Designing a minibinder for mitochondrial m-AAA protease-interacting protein 1

How can a small protein hold on to a surface that is part oily, part charged? This site on mitochondrial m-AAA protease-interacting protein 1 mixes aromatic and aliphatic side chains with acidic and basic ones, across strands, loops and a little helix. A binder has to cover the nonpolar parts while leaving polar groups either a partner or access to water.

The target sequence: MELLFGSSFVYLARDSHQRAFALVSKLLSECKFDALEELVAHEVLQKLKEKCVLLPDNHKSALAAAADEIMYTTTGDVGIFYDKSGRKYVSILMRFWYLTSADLPDETPDGTKVFQIVIGDENVKETKRLLTADYEFHREFTQGVQPHWIITRIEHSKILE

The starting binder, 92 residues long: QDDFDDDPGRVRISKAFLRRIFSYIAKLDEKYEEFREELRRIRDDDDDRREIIERYIEEFLEELEEYFGDEVFSDNFIDLVRYILFRDLFFQ

Predicted starting complex, target first:
């Protein structure tokens, strides 16, 4: 990413991808797979359909990340490649750290901790869980083409792996 | 028995402060890069690796205490920071 557009493009991509994450995660939590057909690669979406319909309601709820509950985004691997016709493609792996009000256990069966964040002062308390999700975004960067992305990998830690 | 409530990672903080923690983690990117390079040079299976990770986490916690000054950090908060650092550090 930085090699093509410098560091400012990486920052702009993060903002776009946070909004995409909020939208897609909400649609997943609601099992609205038809709405996801233009956003998620077909093979990935088929696997998600099989997994999501088996989830308990509280686990489905934990998939949704409201935009104001996204605490941080980390960029992982970035891939840059060209196809036969010279079209430029970028894949970006991103980790989203978000809070959820979903009622999840403090620990998964394998012993992995789920941190509780107690938010509020003396008068108002909310308990939330801190979760991560890893999304891989793939988009064409051919000059003159409208940028649009498709998600080629979705993992929600402890929920959809 | 303490009912494991000290172990489940219950942390009392605001969302704004949690965001500041993440922002501060990002600001130490230069130290993180040095730490990552040091880990790449060490074999995965020895005590030196854990010792290096713990040393950098302790250095981060000291800098965090200096940066935030008057805050008192509970053991559970320190565990949360360690969890974030560990997961962020190995994410490419």
């Amino acid at each position: 990413m930085e090699l093509l557009f410098g560091s400012s493009f990486v920052y702009l991509a993060r903002d776009s991808h946070q909004r995409a994450f909020a939208l897609v995660s909400k649609l997943l939590s609601e099992c609205k797979f038809d709405a996801l057909e233009e956003l998620v690669a077909h093979e990935v979406l088929q696997k998600l359909k099989e997994k999501c319909v088996l989830l308990p309601d509280n686990h489905k709820s934990a998939l949704a990340a409201a935009a104001d509950e996204i605490m941080y985004t980390t960029t992982g691997d970035v891939g840059i490649f060209y196809d036969k016709s010279g079209r430029k493609y970028v894949s970006i792996l991103m980790r989203f750290w978000y809070l959820t009000s979903a009622d999840l256990p403090d620990e998964t069966p394998d012993g992995t901790k789920v941190f509780q964040i107690v938010i509020g002062d003396e008068n108002v308390k909310e308990t939330k869980r801190l979760l991560t999700a890893d999304y891989e975004f793939h988009r064409e960067f051919t000059q003159g083409v409208q940028p649009h992305w498709i998600i080629t990998r979705i993992e929600h830690s402890k929920i959809l792996e | 028995q303490d009912d494991f409530d000290d172990d489940p990672g219950r942390v009392r903080i605001s969302k704004a402060f949690l965001r500041r923690i993440f922002s501060y983690i990002a600001k130490l990117d230069e130290k993180y890069e040095e730490f990552r390079e040091e880990l790449r040079r060490i074999r995965d299976d020895d005590d030196d690796r854990r010792e290096i990770i713990e040393r950098y986490i302790e250095e981060f916690l000291e800098e965090l205490e200096e940066y935030f000054g008057d805050e008192v950090f509970s053991d559970n908060f320190i565990d949360l920071v360690r969890y974030i650092l560990f997961r962020d550090l190995f994410f490419q």

All structures and binding effects here come from computation, and none from measurement. Each trial mutates the reference, the best binder so far, which at first is the starting design.

Is L80N worth making? Probably not; binding is predicted to fall sharply. Leu80, in the binder's fourth helix, rests against the target's Phe115. With asparagine there, no reliable bound arrangement emerges, so new contacts cannot be described. A polar amide is plausibly a poor replacement for hydrocarbon beside this ring.

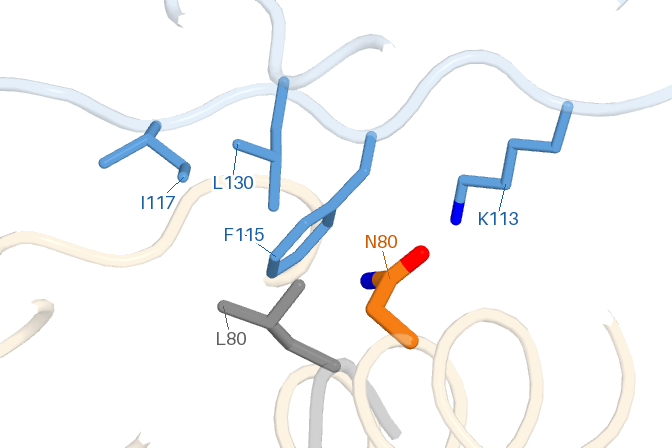
L80N near target Phe115, Ile117 and Leu130, with the old side chain gray, the new one orange and target residues blue. Only one of the repeated predictions is pictured each time, with dashes for its possible hydrogen bonds; some don't hold up in repeat predictions, and the text doesn't count them.

Does D29E make the binder stick better? Yes, predicted binding improves, and this variant becomes the reference. Position 29, in the binder's second helix, makes no lasting target contact with either side chain, so contacts do not explain the gain. Glutamate generally suits helices better than aspartate, which may help.

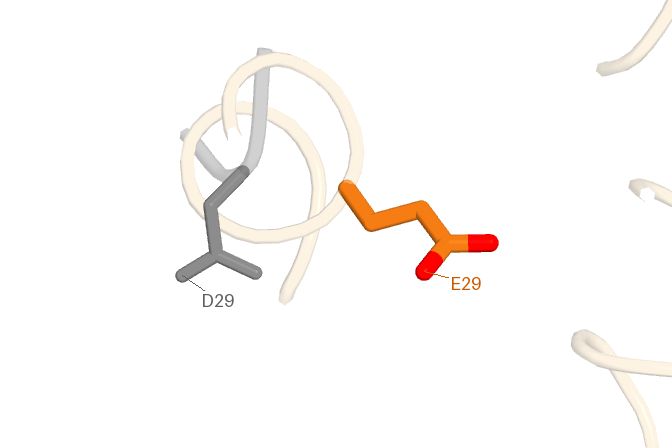
D29E, with no target residue close enough to be drawn.

Does V11E + F91D raise binding? It doesn't; it lowers predicted binding greatly. Val11, on the binder's strand, forms backbone hydrogen bonds with target Gln116 and Val118, whereas glutamate only grazes Val118. Binder Gly9 also loses its backbone bond to Gln116. Phe91, in the binder's tail, covers target Thr74 to Gly76 and Leu93 to Arg95; aspartate trades all that for a salt bridge with Arg95. The ion pair seems poor compensation, though either mutation could dominate the loss.

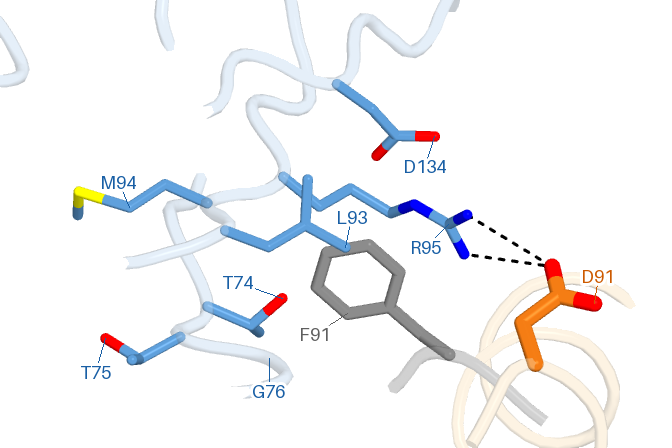
F91D with target Thr74, Thr75, Gly76, Leu93, Met94, Arg95 and Asp134.

Does the R19Y + Y83I variant gain or lose affinity? It loses affinity in the prediction. In the binder's second helix, Tyr19 keeps arginine's contact with target Met71 and its hydrogen bond to the Asp68 backbone, adding another to the Ile70 backbone. In the fourth helix, Tyr83 touches both target Trp97 and Phe115, but isoleucine reaches only Phe115. Losing the tryptophan contact is a plausible cost, although the mutations are not tested separately.

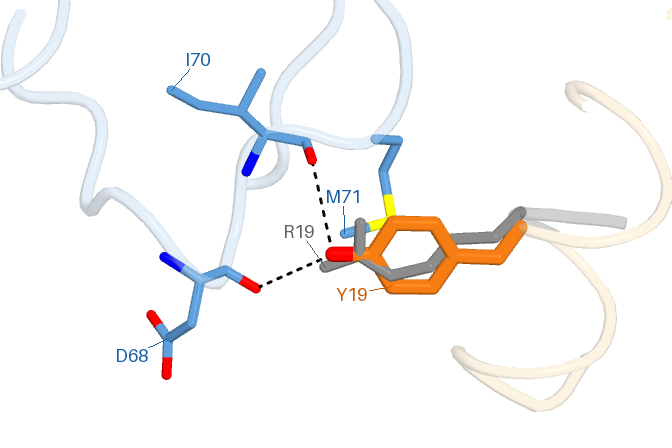
R19Y with target Asp68, Ile70 and Met71.

Would F22M + Y83F be worthwhile? Probably not; weaker binding is expected. Phe22, in the binder's second helix, sits against target Met71, Tyr72 and Trp97, and methionine no longer reaches Trp97. Binder Phe83 keeps both of tyrosine's aromatic partners. This suggests that a flexible chain fills position 22 less well than a ring, but the missing hydroxyl at 83 may also matter.

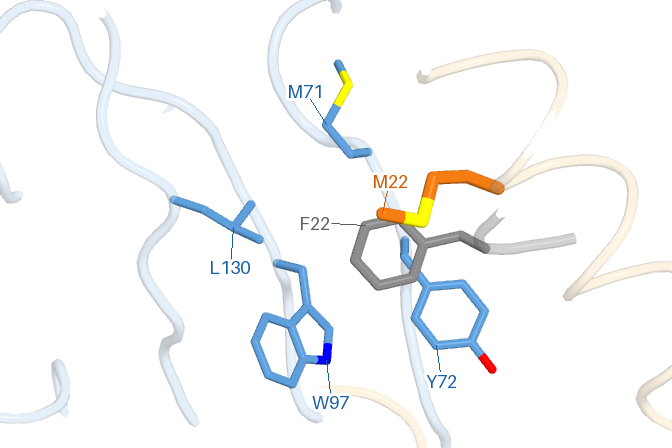
F22M with target Met71, Tyr72, Trp97 and Leu130.

Does L80V help the binder hold the target? No, it makes predicted binding worse. Valine still touches target Phe115, while binder Lys15 loses contact with target Ile119. The penalty is smaller than with asparagine, suggesting that nonpolar character matters here but is not enough: valine is shorter than leucine and less suited to a helix.

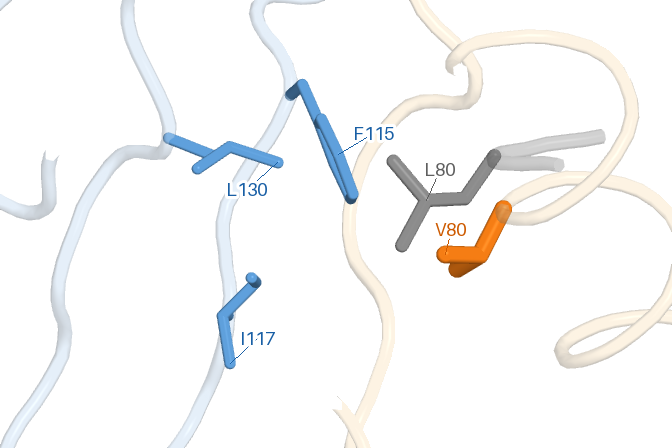
L80V with target Phe115, Ile117 and Leu130.

Is binding raised by R12D + I84F? It isn't; the computed binding drops. Aspartate at 12, on the binder's strand, removes a positive charge near target Lys125 and touches Val118. Phenylalanine at 84, in the fourth helix, keeps isoleucine's contact with target Trp97 and adds Tyr72. However, binder Leu18 loses target Leu99, and binder Phe22 loses Trp97. The larger ring may crowd its neighbours, though the aspartate cannot be ruled out.

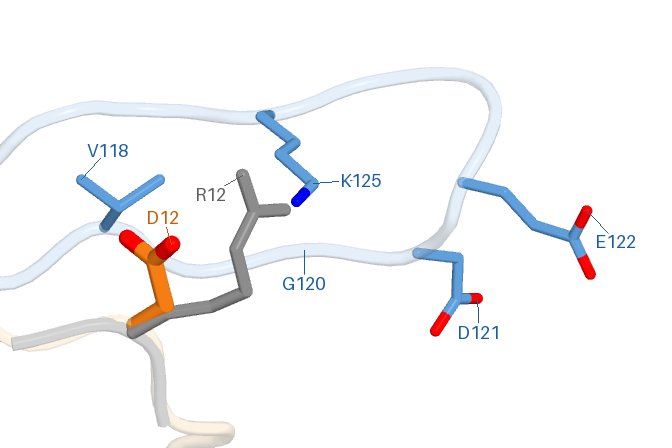
R12D with target Val118, Gly120, Asp121, Glu122 and Lys125.

Is affinity gained or lost with I13V? Neither; modelled affinity is about unchanged. Just after the binder's strand, either residue makes a backbone hydrogen bond with target Val118. That bond does not involve the side chain, which probably explains why a slightly smaller one is tolerated.

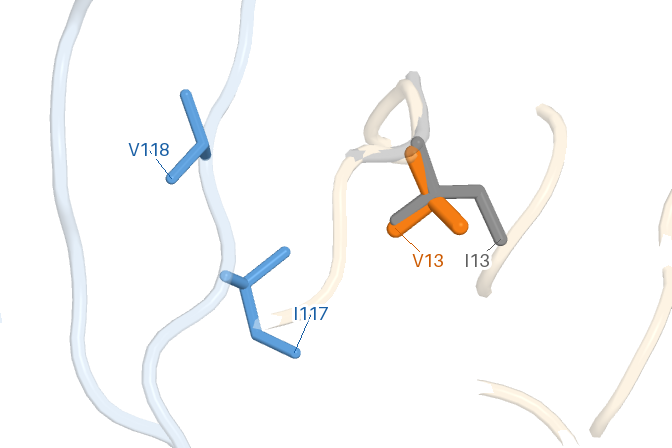
I13V with target Ile117 and Val118.

Is N76K + F91N worth it? Probably not; binding is predicted to decline. Position 76, in the binder's fourth helix, only brushes target Phe115 before and after. Asparagine at 91 gives up the ring's broad contact with the target's strands and scarcely reaches Arg95. As with aspartate, a small polar group leaves that surface uncovered, the likelier cause of the loss, although neither trial changes Phe91 alone.

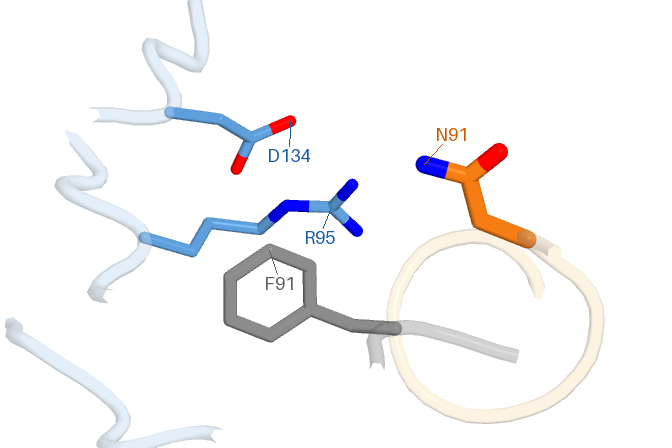
F91N with target Arg95 and Asp134, the old binder laid onto the new pose.

Does the binder stick better with R12V? No, predicted binding stays roughly where it was. Valine removes the like-charge pairing with target Lys125 and lies against Val118, while binder Leu80 and Ile84 pick up target Ile117 and Leu130. These apparent improvements bring no net benefit. Arginine seems dispensable here, hinting that its removal alone does not explain the R12D + I84F result.

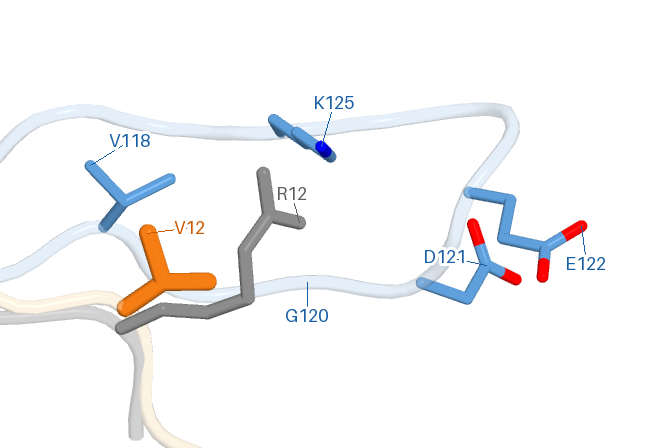
R12V with target Val118, Gly120, Asp121, Glu122 and Lys125.

Does N76T + R87Q increase binding? It doesn't; predicted binding is essentially flat. Binder Thr76 remains at the fringe of target Phe115. Further along the same helix, Gln87 keeps arginine's contact with target Trp97 and the backbone hydrogen bond to Arg95. It sheds both the repulsion from Arg95 and a hydrogen bond to target Thr132, effects that may cancel.

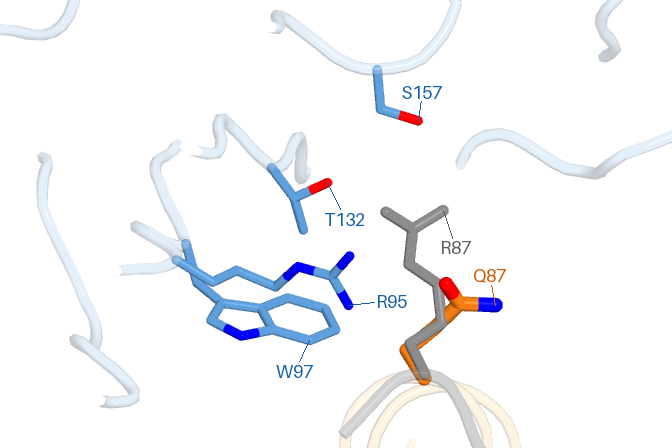
R87Q with target Arg95, Trp97, Thr132 and Ser157.

Does the S14I variant gain or lose affinity? It loses a great deal of predicted affinity. Ser14, in the loop before the binder's second helix, hardly meets target Ile119. Isoleucine does pack against it, but binder Lys15 loses Ile119 and binder Arg10 loses target Val118. The added bulk may displace neighbouring contacts, and serine may also cap the start of the helix, which isoleucine's side chain cannot do.

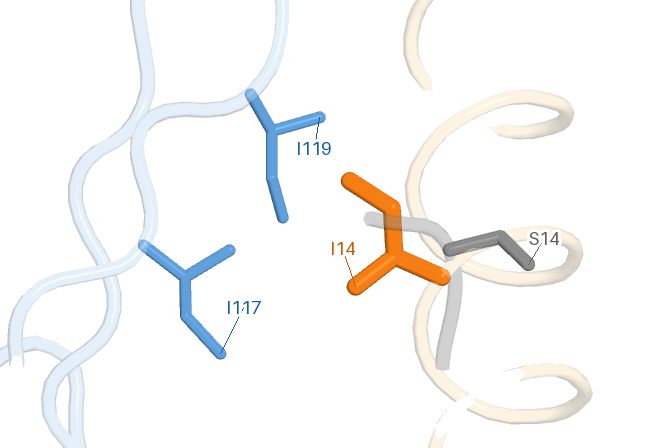
S14I with target Ile117 and Ile119.

Is D7N + G9Y worth trying? Probably, yes. A gain in binding is predicted, and the pair joins D29E in the new reference. Both lie in the loop before the binder's strand. Asp7 has no lasting target contact, whereas neutral asparagine hydrogen-bonds to target Asp106. Tyr9 preserves glycine's backbone bond with target Gln116, packs against Asp106, Glu107, Lys113 and Phe115, and hydrogen-bonds to Glu107. Less negative charge and more coverage both plausibly suit this acidic loop, but their shares are unknown.

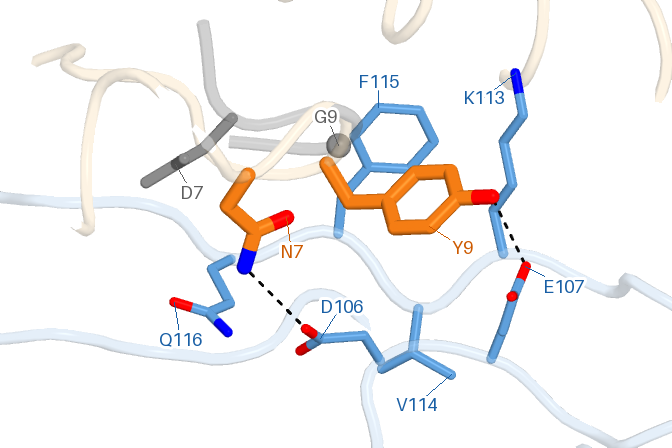
D7N + G9Y with target Asp106, Glu107, Lys113, Val114, Phe115 and Gln116.

Does I25F + E33Q give a better grip? No, computed binding gets worse. Neither position in the binder's second helix has a steady target contact beforehand, and Gln33 still has none. Phe25 reaches target Tyr72, but binder Ala26 loses that residue, and binder Gln92 loses its backbone bond with target Asp77. The ring may merely displace existing contacts, though the charge change at 33 could contribute.

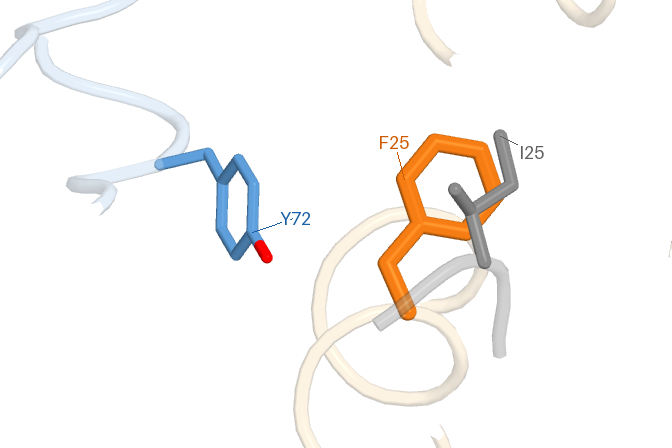
I25F with target Tyr72.

Does K15R + F22Y raise binding? It doesn't; a steep drop is predicted. Binder Lys15 forms a salt bridge with target Glu69 and lies along Met71, Leu99 and Ile119. Arginine adds a bridge to target Glu126, but leaves Met71 and Leu99 and sits near positively charged Lys128. Binder Tyr22 keeps target Tyr72 while losing Met71 and Trp97. The lost nonpolar packing seems to outweigh the extra ion pair, with neither mutation tested alone.

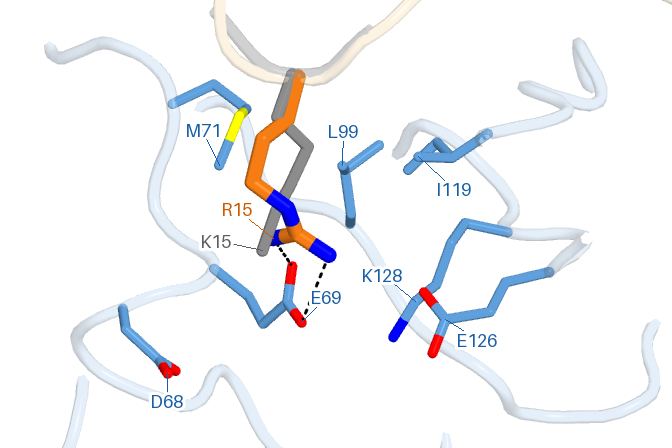
K15R with target Glu69, Met71, Leu99, Ile119, Glu126 and Lys128.

Which design comes out best? It carries D7N + G9Y + D29E, has a confidently modelled interface and is predicted to bind better than the start.

Its sequence: QDDFDDNPYRVRISKAFLRRIFSYIAKLEEKYEEFREELRRIRDDDDDRREIIERYIEEFLEELEEYFGDEVFSDNFIDLVRYILFRDLFFQ

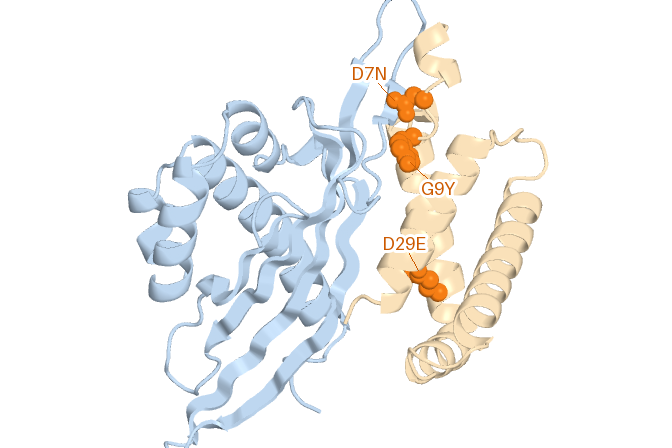
The whole final complex, with the target pale blue, the binder pale orange and side chains that differ from the start as orange spheres.

What does this target want from a binder? The predictions favor backbone pairing between binder positions 9 to 13 and target Gln116 and Val118, with Asn7 and Tyr9 together engaging the acidic loop. They favor leucine at 80 against target Phe115 and a small residue such as serine at 14. Glutamate at 29 is preferred despite lying outside the interface.

On evidence from paired mutations, the predictions also favor keeping binder Val11, Lys15 for its combined salt bridge and packing, Phe22, Tyr83 and Ile84 around target Trp97, and Phe91 across the target's strands. Binder positions 12, 13, 76 and 87 appear more tolerant. The changes to avoid are polar or shorter replacements for the main nonpolar contacts, and added bulk or ion pairs that come at the expense of existing packing.